Mutating a minibinder against PilT

The starting design was a 76-residue minibinder that rested its second and third helices against strands and loops of the twitching motility protein PilT from Bacillota.

Target sequence: MNQLAELLTKAFHQNASDIHLTVGSVPIFRIDGRLVPYKSNVIQPEDTKEMARSIVSDKLWERLEQEREIDLSHGIAGVSRFRVNIFYQRNNLSLAIRVIPIAIPSLEELELPEVLKK

Starting binder sequence: SSEEEKEELIREAREIFEEYLKQFSSEEDRREARELFREVMRFLEGSDDPRLMRIMVNYFRNMLELQLRRERRRQQ

Backbone model:
């Protein structure tokens, strides 16, 4: 499991809604409306570049270099899906990531009477 | 002192907030900036680690810059 996948998996299991990765900081999770610094080494330029490279295709990378910002969806099997925004700040890459809520059918949806079909 | 450094970091966060808040043109984005400000201040007021507080202040500025950039792109 790569560096980004490990962080996202840990954030998911802590019920984080957001993960922020910037050079010169530690990872910041948002959990239940609170900002929680993740205890790790300070993020270096190569860390965010490697993490972005792990999920960005070559075509999308070209777009990132040209527009200085991209958005993409990323899934981790058995964990969740994530909305990932990657952007340059002062010539370093940053990642702002939101955990996408999984929709669960309500009991009302599951129990909808067949009479409505007629 | 650590208490003096904490007070200075809190003041810096307020200054950052005021600087960026007036640059937003939509009330929705101002509301989001206020929510972020509350979250950041909650952390700063509850922290006793100046290194983590500095990291949080830098994070705050970076996020407001991102929010402002996104607002401007929506208005093009």

On the binder's second helix, E39 formed a salt bridge with target R30, and F43 lay against target P37. On the third, M56, Y59 and M63 covered a patch formed by target H20, I28 and L35, while N62, E65, L66 and R70 reached target N85, F87, Q89 and R90. All structures and binding effects here were computational judgments, not measurements.

Each candidate was made from the incumbent, the best design so far, and compared with it. Mutations always refer to the binder.

The first candidate combined E39Q, L66V and R69G. E39 had paired with target R30, L66 had rested on target F87, and R69 had only grazed PilT. The set was computed to be strongly unfavorable. Q39 touched target L35 but made no salt bridge, and binder N62 lost its hydrogen bond to target R90, so weaker polar pairing was a plausible cause.

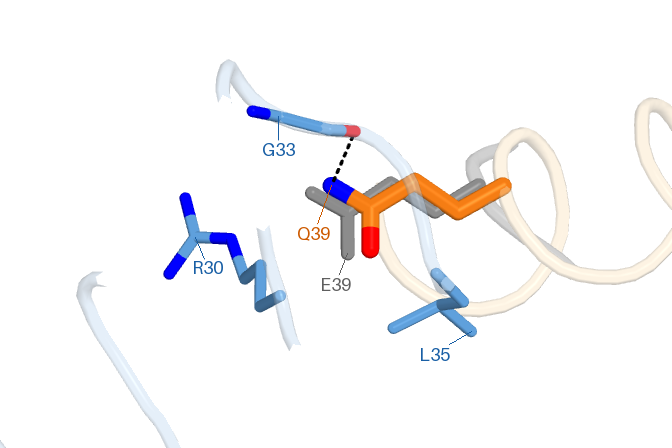
E39Q is shown with the old side chain gray, the new one orange, and target R30, G33 and L35 blue. Dashes in these pictures mark polar contacts in a single prediction; the discussion ignores those that don't recur across predictions.

Next came L66F, R70M and R73M. L66 had contacted target F87, R70 had hydrogen-bonded to target N85, and R73 had brushed target E67 and E69. This candidate underperformed by a wide margin in silico. It could not be placed reliably on PilT, leaving no contacts to explain the result.

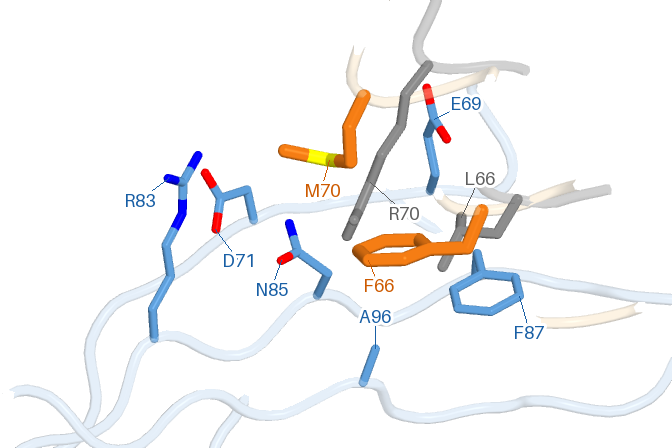
L66F and R70M appear with target E69, D71, R83, N85, F87 and A96.

R42P and R69M replaced an arginine lying against the like-charged target R34 and another skimming target E69, F87 and Y88. Together they were computed to be highly unfavorable. P42 made no lasting contact, and M69 stayed peripheral. Proline lacks the backbone hydrogen-bond donor a helix needs and may have distorted the second helix.

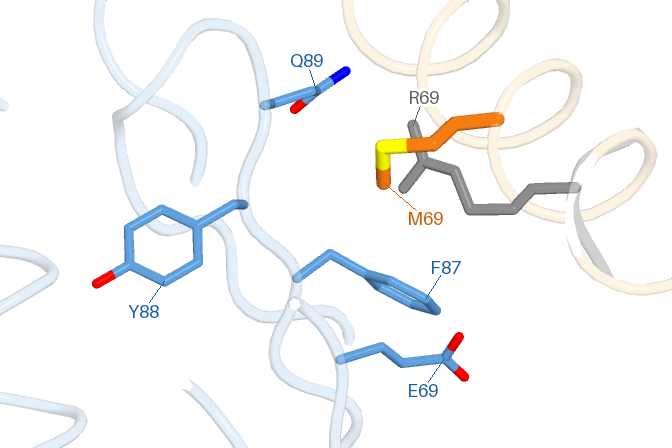
R69M is drawn beside target E69, F87, Y88 and Q89.

I55V shortened a side chain resting on target S25 and V26, while R69V altered one at the interface's edge. In silico, the pair markedly underperformed. V55 retained only target S25, and V69 had no stable partner. Reduced packing and valine's modest helix propensity could both have contributed.

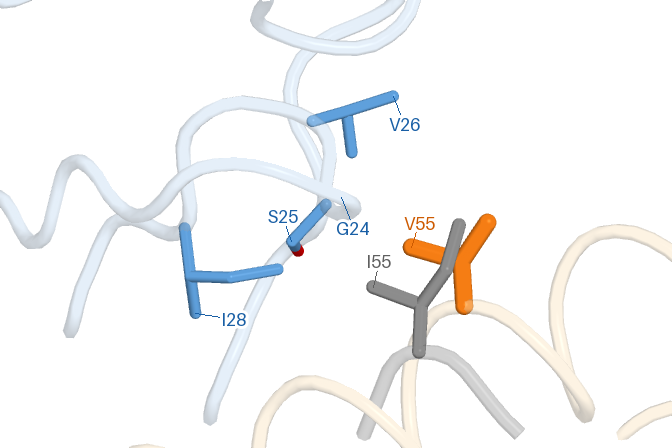
I55V is shown near target G24, S25, V26 and I28.

Another candidate carried E39L, at the partner of target R30, and M63F, at a contact with target H20. It was computed to be much less favorable than the incumbent. Both new residues reached the same partners, but binder Y59 lost touch with target L35. Leucine cannot offset an arginine's charge, which probably added to the cost.

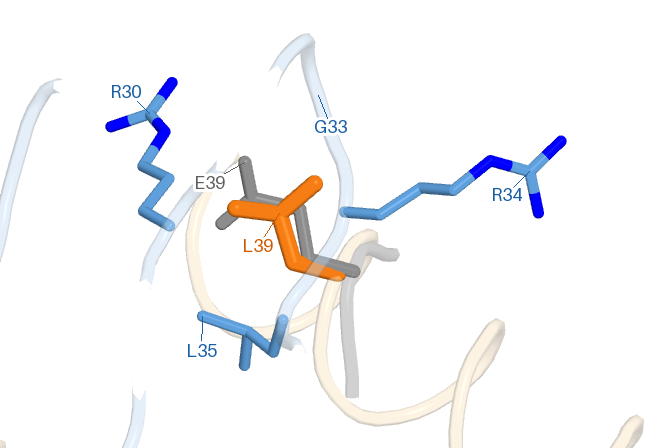
E39L appears among target R30, G33, R34 and L35.

E39N, R42K and M56L changed residues that had met target R30, R34 and L35, respectively. The candidate severely underperformed in silico, and its position on the target was uncertain. Removing the acid opposite target R30 was one possible cause, though none of the mutations was isolated.

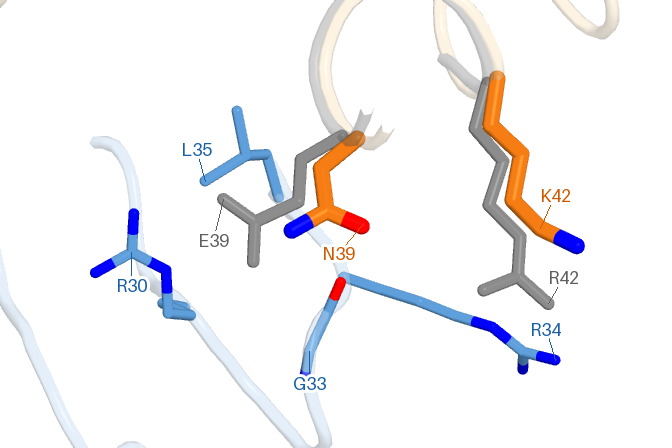
E39N and R42K, overlaid on the incumbent's pose, are shown with target R30, G33, R34 and L35.

E39A and E65M replaced the glutamates paired with target R30 and R90, and M63V altered a contact with target H20. The combination was computed to be very unfavorable. Both salt bridges disappeared, as did the hydrogen bond from binder N62 to target R90. Gains elsewhere, including a bridge from binder E32 to target R98, apparently did not compensate.

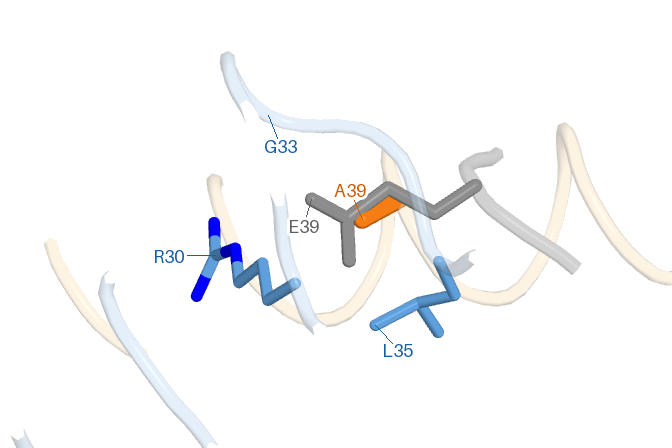
E39A is drawn with target R30, G33 and L35.

M56R, Y59H and R70L followed. M56 had touched target L35, Y59 had covered target H20, I28 and L35, and R70 had bonded to target N85. This candidate greatly underperformed in silico, with no dependable binding arrangement. Charged or polar replacements may have suited the largely hydrophobic patch poorly.

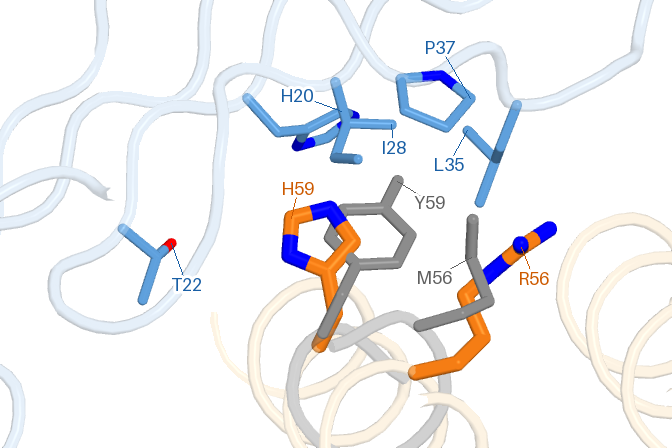
Y59H and M56R appear with target H20, T22, I28, L35 and P37.

L36Y and R73N changed light contacts, the former with target R30 and L35 and the latter with target E67 and E69. Their computed effect was strongly unfavorable. Y36 packed against target R30 and L35, and the salt bridge to that arginine passed from binder E39 to binder E35. The bulkier ring may have disturbed the original pairing, a reminder that added contact need not help.

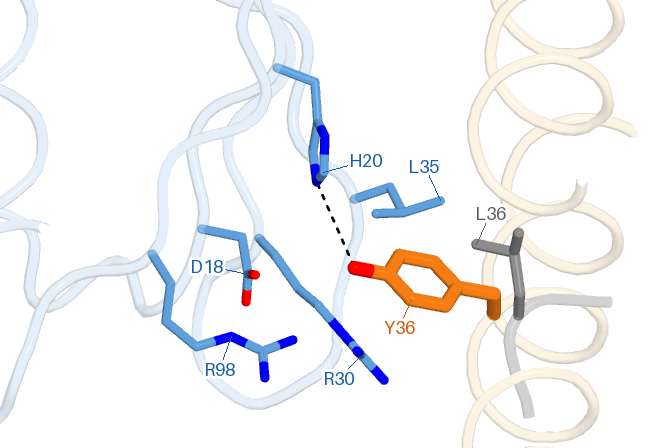
L36Y is shown beside target D18, H20, R30, L35 and R98.

R42Q and R70W replaced the neighbor of target R34 and the hydrogen-bond partner of target N85. The pair underperformed heavily in silico. Q42 scarcely reached target R34, and W70 leaned on target N85 without bonding to it. Any relief from charge repulsion seemed to be outweighed by the lost interactions.

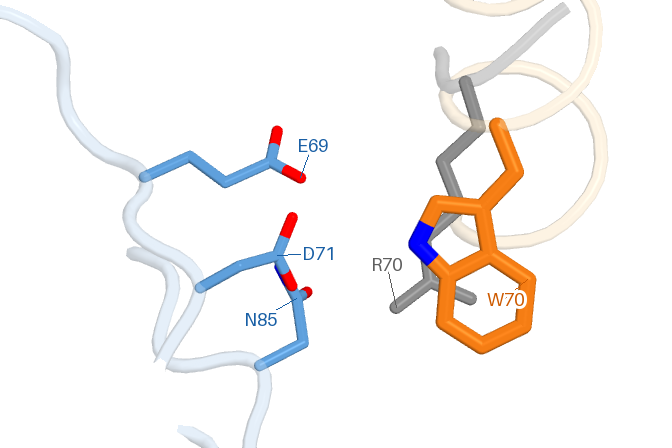
R70W is drawn with target E69, D71 and N85.

F43L, E65A and R69Y altered a ring on target P37, an acid paired with target R90, and a peripheral arginine. This set was computed to be far less favorable than the incumbent. No trustworthy pose emerged, so the loss of ring packing or charge pairing could only be suspected.

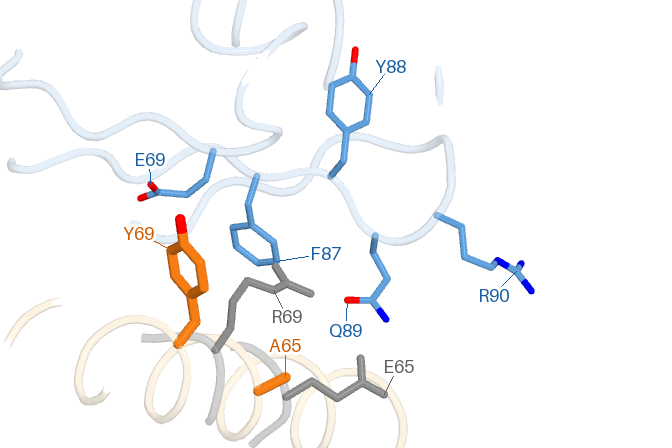
R69Y and E65A appear with target E69, F87, Y88, Q89 and R90.

L36A trimmed a residue grazing target R30 and L35, and Y59L replaced the ring spanning target H20, I28 and L35. The candidate underperformed sharply in silico and could not be positioned with confidence. Leucine may have lacked the breadth to cover that patch, although L36A could also have mattered.

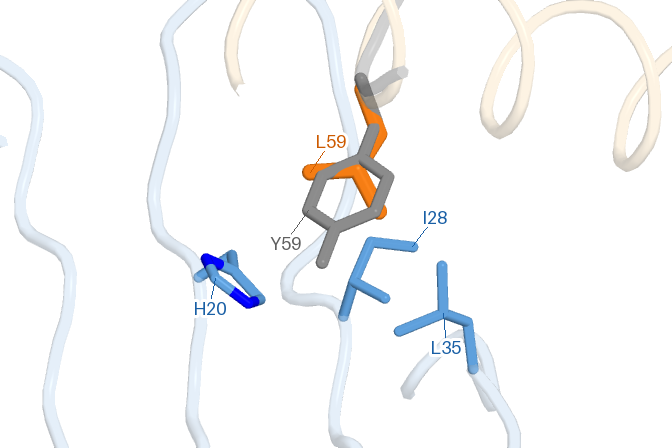
Y59L is shown against target H20, I28 and L35.

V40L, R42K and R70H involved a faint contact with target L35, packing against target R34, and the hydrogen bond to target N85. They were computed to be highly unfavorable. L40 remained marginal, K42 lost steady contact, and H70 bonded to target E69 instead. Binder L36, L52 and M56 gained packing, but the long reach of the arginines may have been worth more.

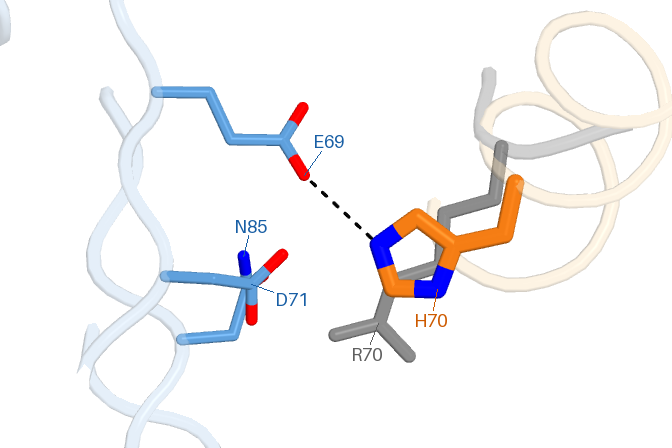
R70H appears beside target E69, D71 and N85.

L52E and R69M changed residues that had lightly touched target P37 and target E69, F87 and Y88, respectively. The pair was computed to be about neutral, and the starting design remained the incumbent. E52 found no steady partner and M69 brushed target Y88, while binder I55 and N62 lost some packing. The apparent tolerance of R69M suggested that proline had been the main problem when it accompanied R42P.

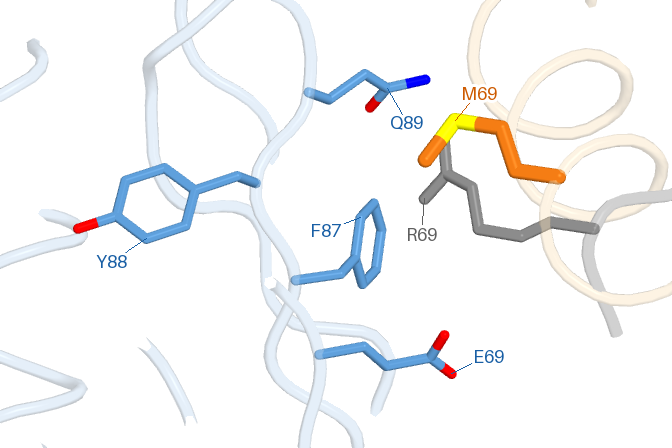
R69M is shown with target E69, F87, Y88 and Q89.

L36Y, E39P and E65D altered a light contact with target R30 and L35, along with the salt bridges to target R30 and R90. In silico, this candidate underperformed by a large margin, and its placement was unresolved. A helical proline and a shorter acid were both plausible liabilities.

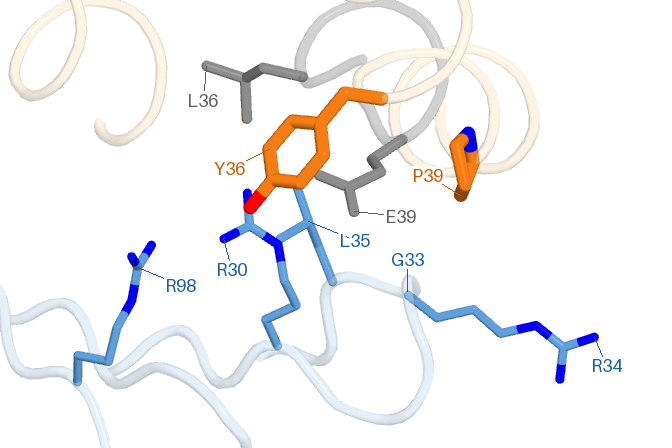
L36Y and E39P, superimposed on the incumbent's pose, appear with target R30, G33, R34, L35 and R98.

M56Y, N62S and R69K came next. M56 had rested on target L35, N62 had hydrogen-bonded with target Q89 and R90, and R69 had lain at the rim. The computed outcome was very unfavorable. Without a reliable pose, the cause remained open.

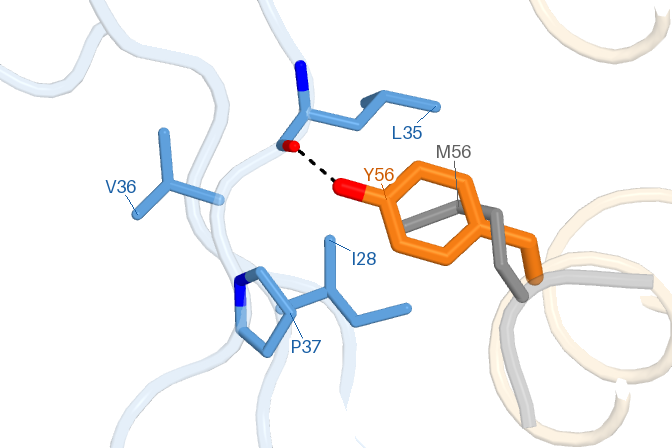
M56Y is drawn near target I28, L35, V36 and P37.

N58Q changed a residue with no stable target contact, and L66H replaced the leucine on target F87. This candidate outperformed the incumbent by a wide margin in silico and took its place, carrying both mutations forward. H66 kept the packing on target F87 and added a hydrogen bond to target N85, while Q58 only grazed target R90. Binder R70 also gained salt bridges with target E69 and D71. Histidine offers both a flat ring and polar nitrogens, which may explain why it suited this mixed surface where the candidates with valine or phenylalanine had fared poorly. Neither mutation was tested alone, however.

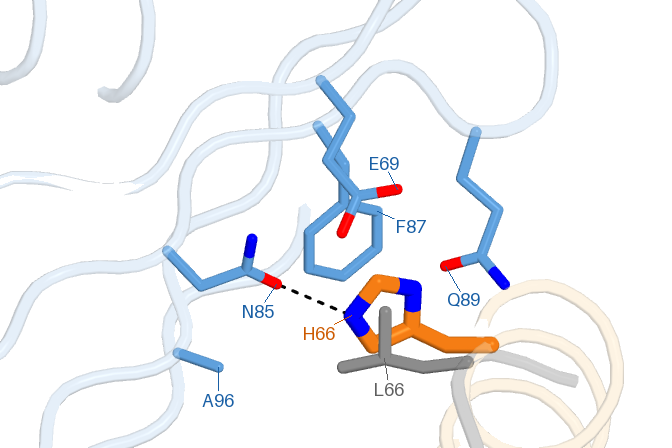
L66H appears with target E69, N85, F87, Q89 and A96.

L52Y, Y59F and F60L were then made on that incumbent. There, L52 had packed against target P37, Y59 had covered target H20, I28 and L35 while hydrogen-bonding to the histidine, and F60 had made no steady contact. The set was computed to be favorable and became the incumbent. Y52 spread across target V26, P37 and K39, F59 kept the packing without the hydrogen bond, and L60 stayed out of contact. Binder M56 also reached target I28. Broader packing was a likely reason, and the hydroxyl at position 59 seemed dispensable in this combination.

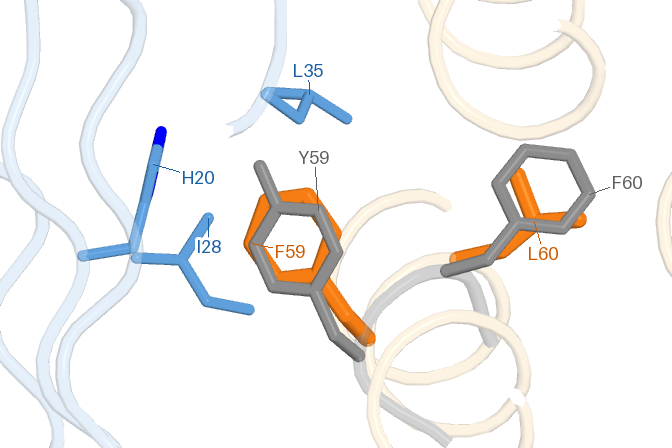
Y59F and F60L are shown with target H20, I28 and L35.

The best design overall carried L52Y, N58Q, Y59F, F60L and L66H. It far outperformed the start in silico, and its interface was predicted with confidence.

Final binder sequence: SSEEEKEELIREAREIFEEYLKQFSSEEDRREARELFREVMRFLEGSDDPRYMRIMVQFLRNMLEHQLRRERRRQQ

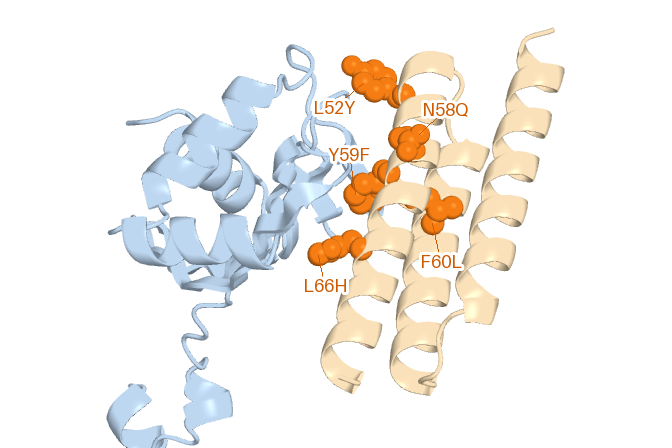
The whole final complex is shown with the target pale blue, the binder pale orange, and side chains that differ from the start as orange spheres.

Against this face of PilT, the predictions favored a hydrophobic center on the binder. A six-membered aromatic ring at position 59 covered target H20, I28 and L35, flanked by the flexible M56 and M63. Binder F43 and Y52 supplied rings around target P37, and binder I55 rested on target S25.

Around that center, the predictions favored matched polar groups: glutamates at binder positions 39 and 65 for target R30 and R90, asparagine at 62 for target Q89 and R90, and histidine at 66 to combine packing on target F87 with a hydrogen bond to target N85. Binder R70 paired with target E69 and D71, and binder R73 also paired with target E69.

The predictions disfavored prolines in the second helix and every candidate that replaced binder E39, R42, M56, M63, E65 or R70, even though R42 faced a like charge. Because those mutations always came with others, their individual costs remained uncertain. The favored route was to keep the existing salt bridges and ring packing while adding compatible contacts beside them.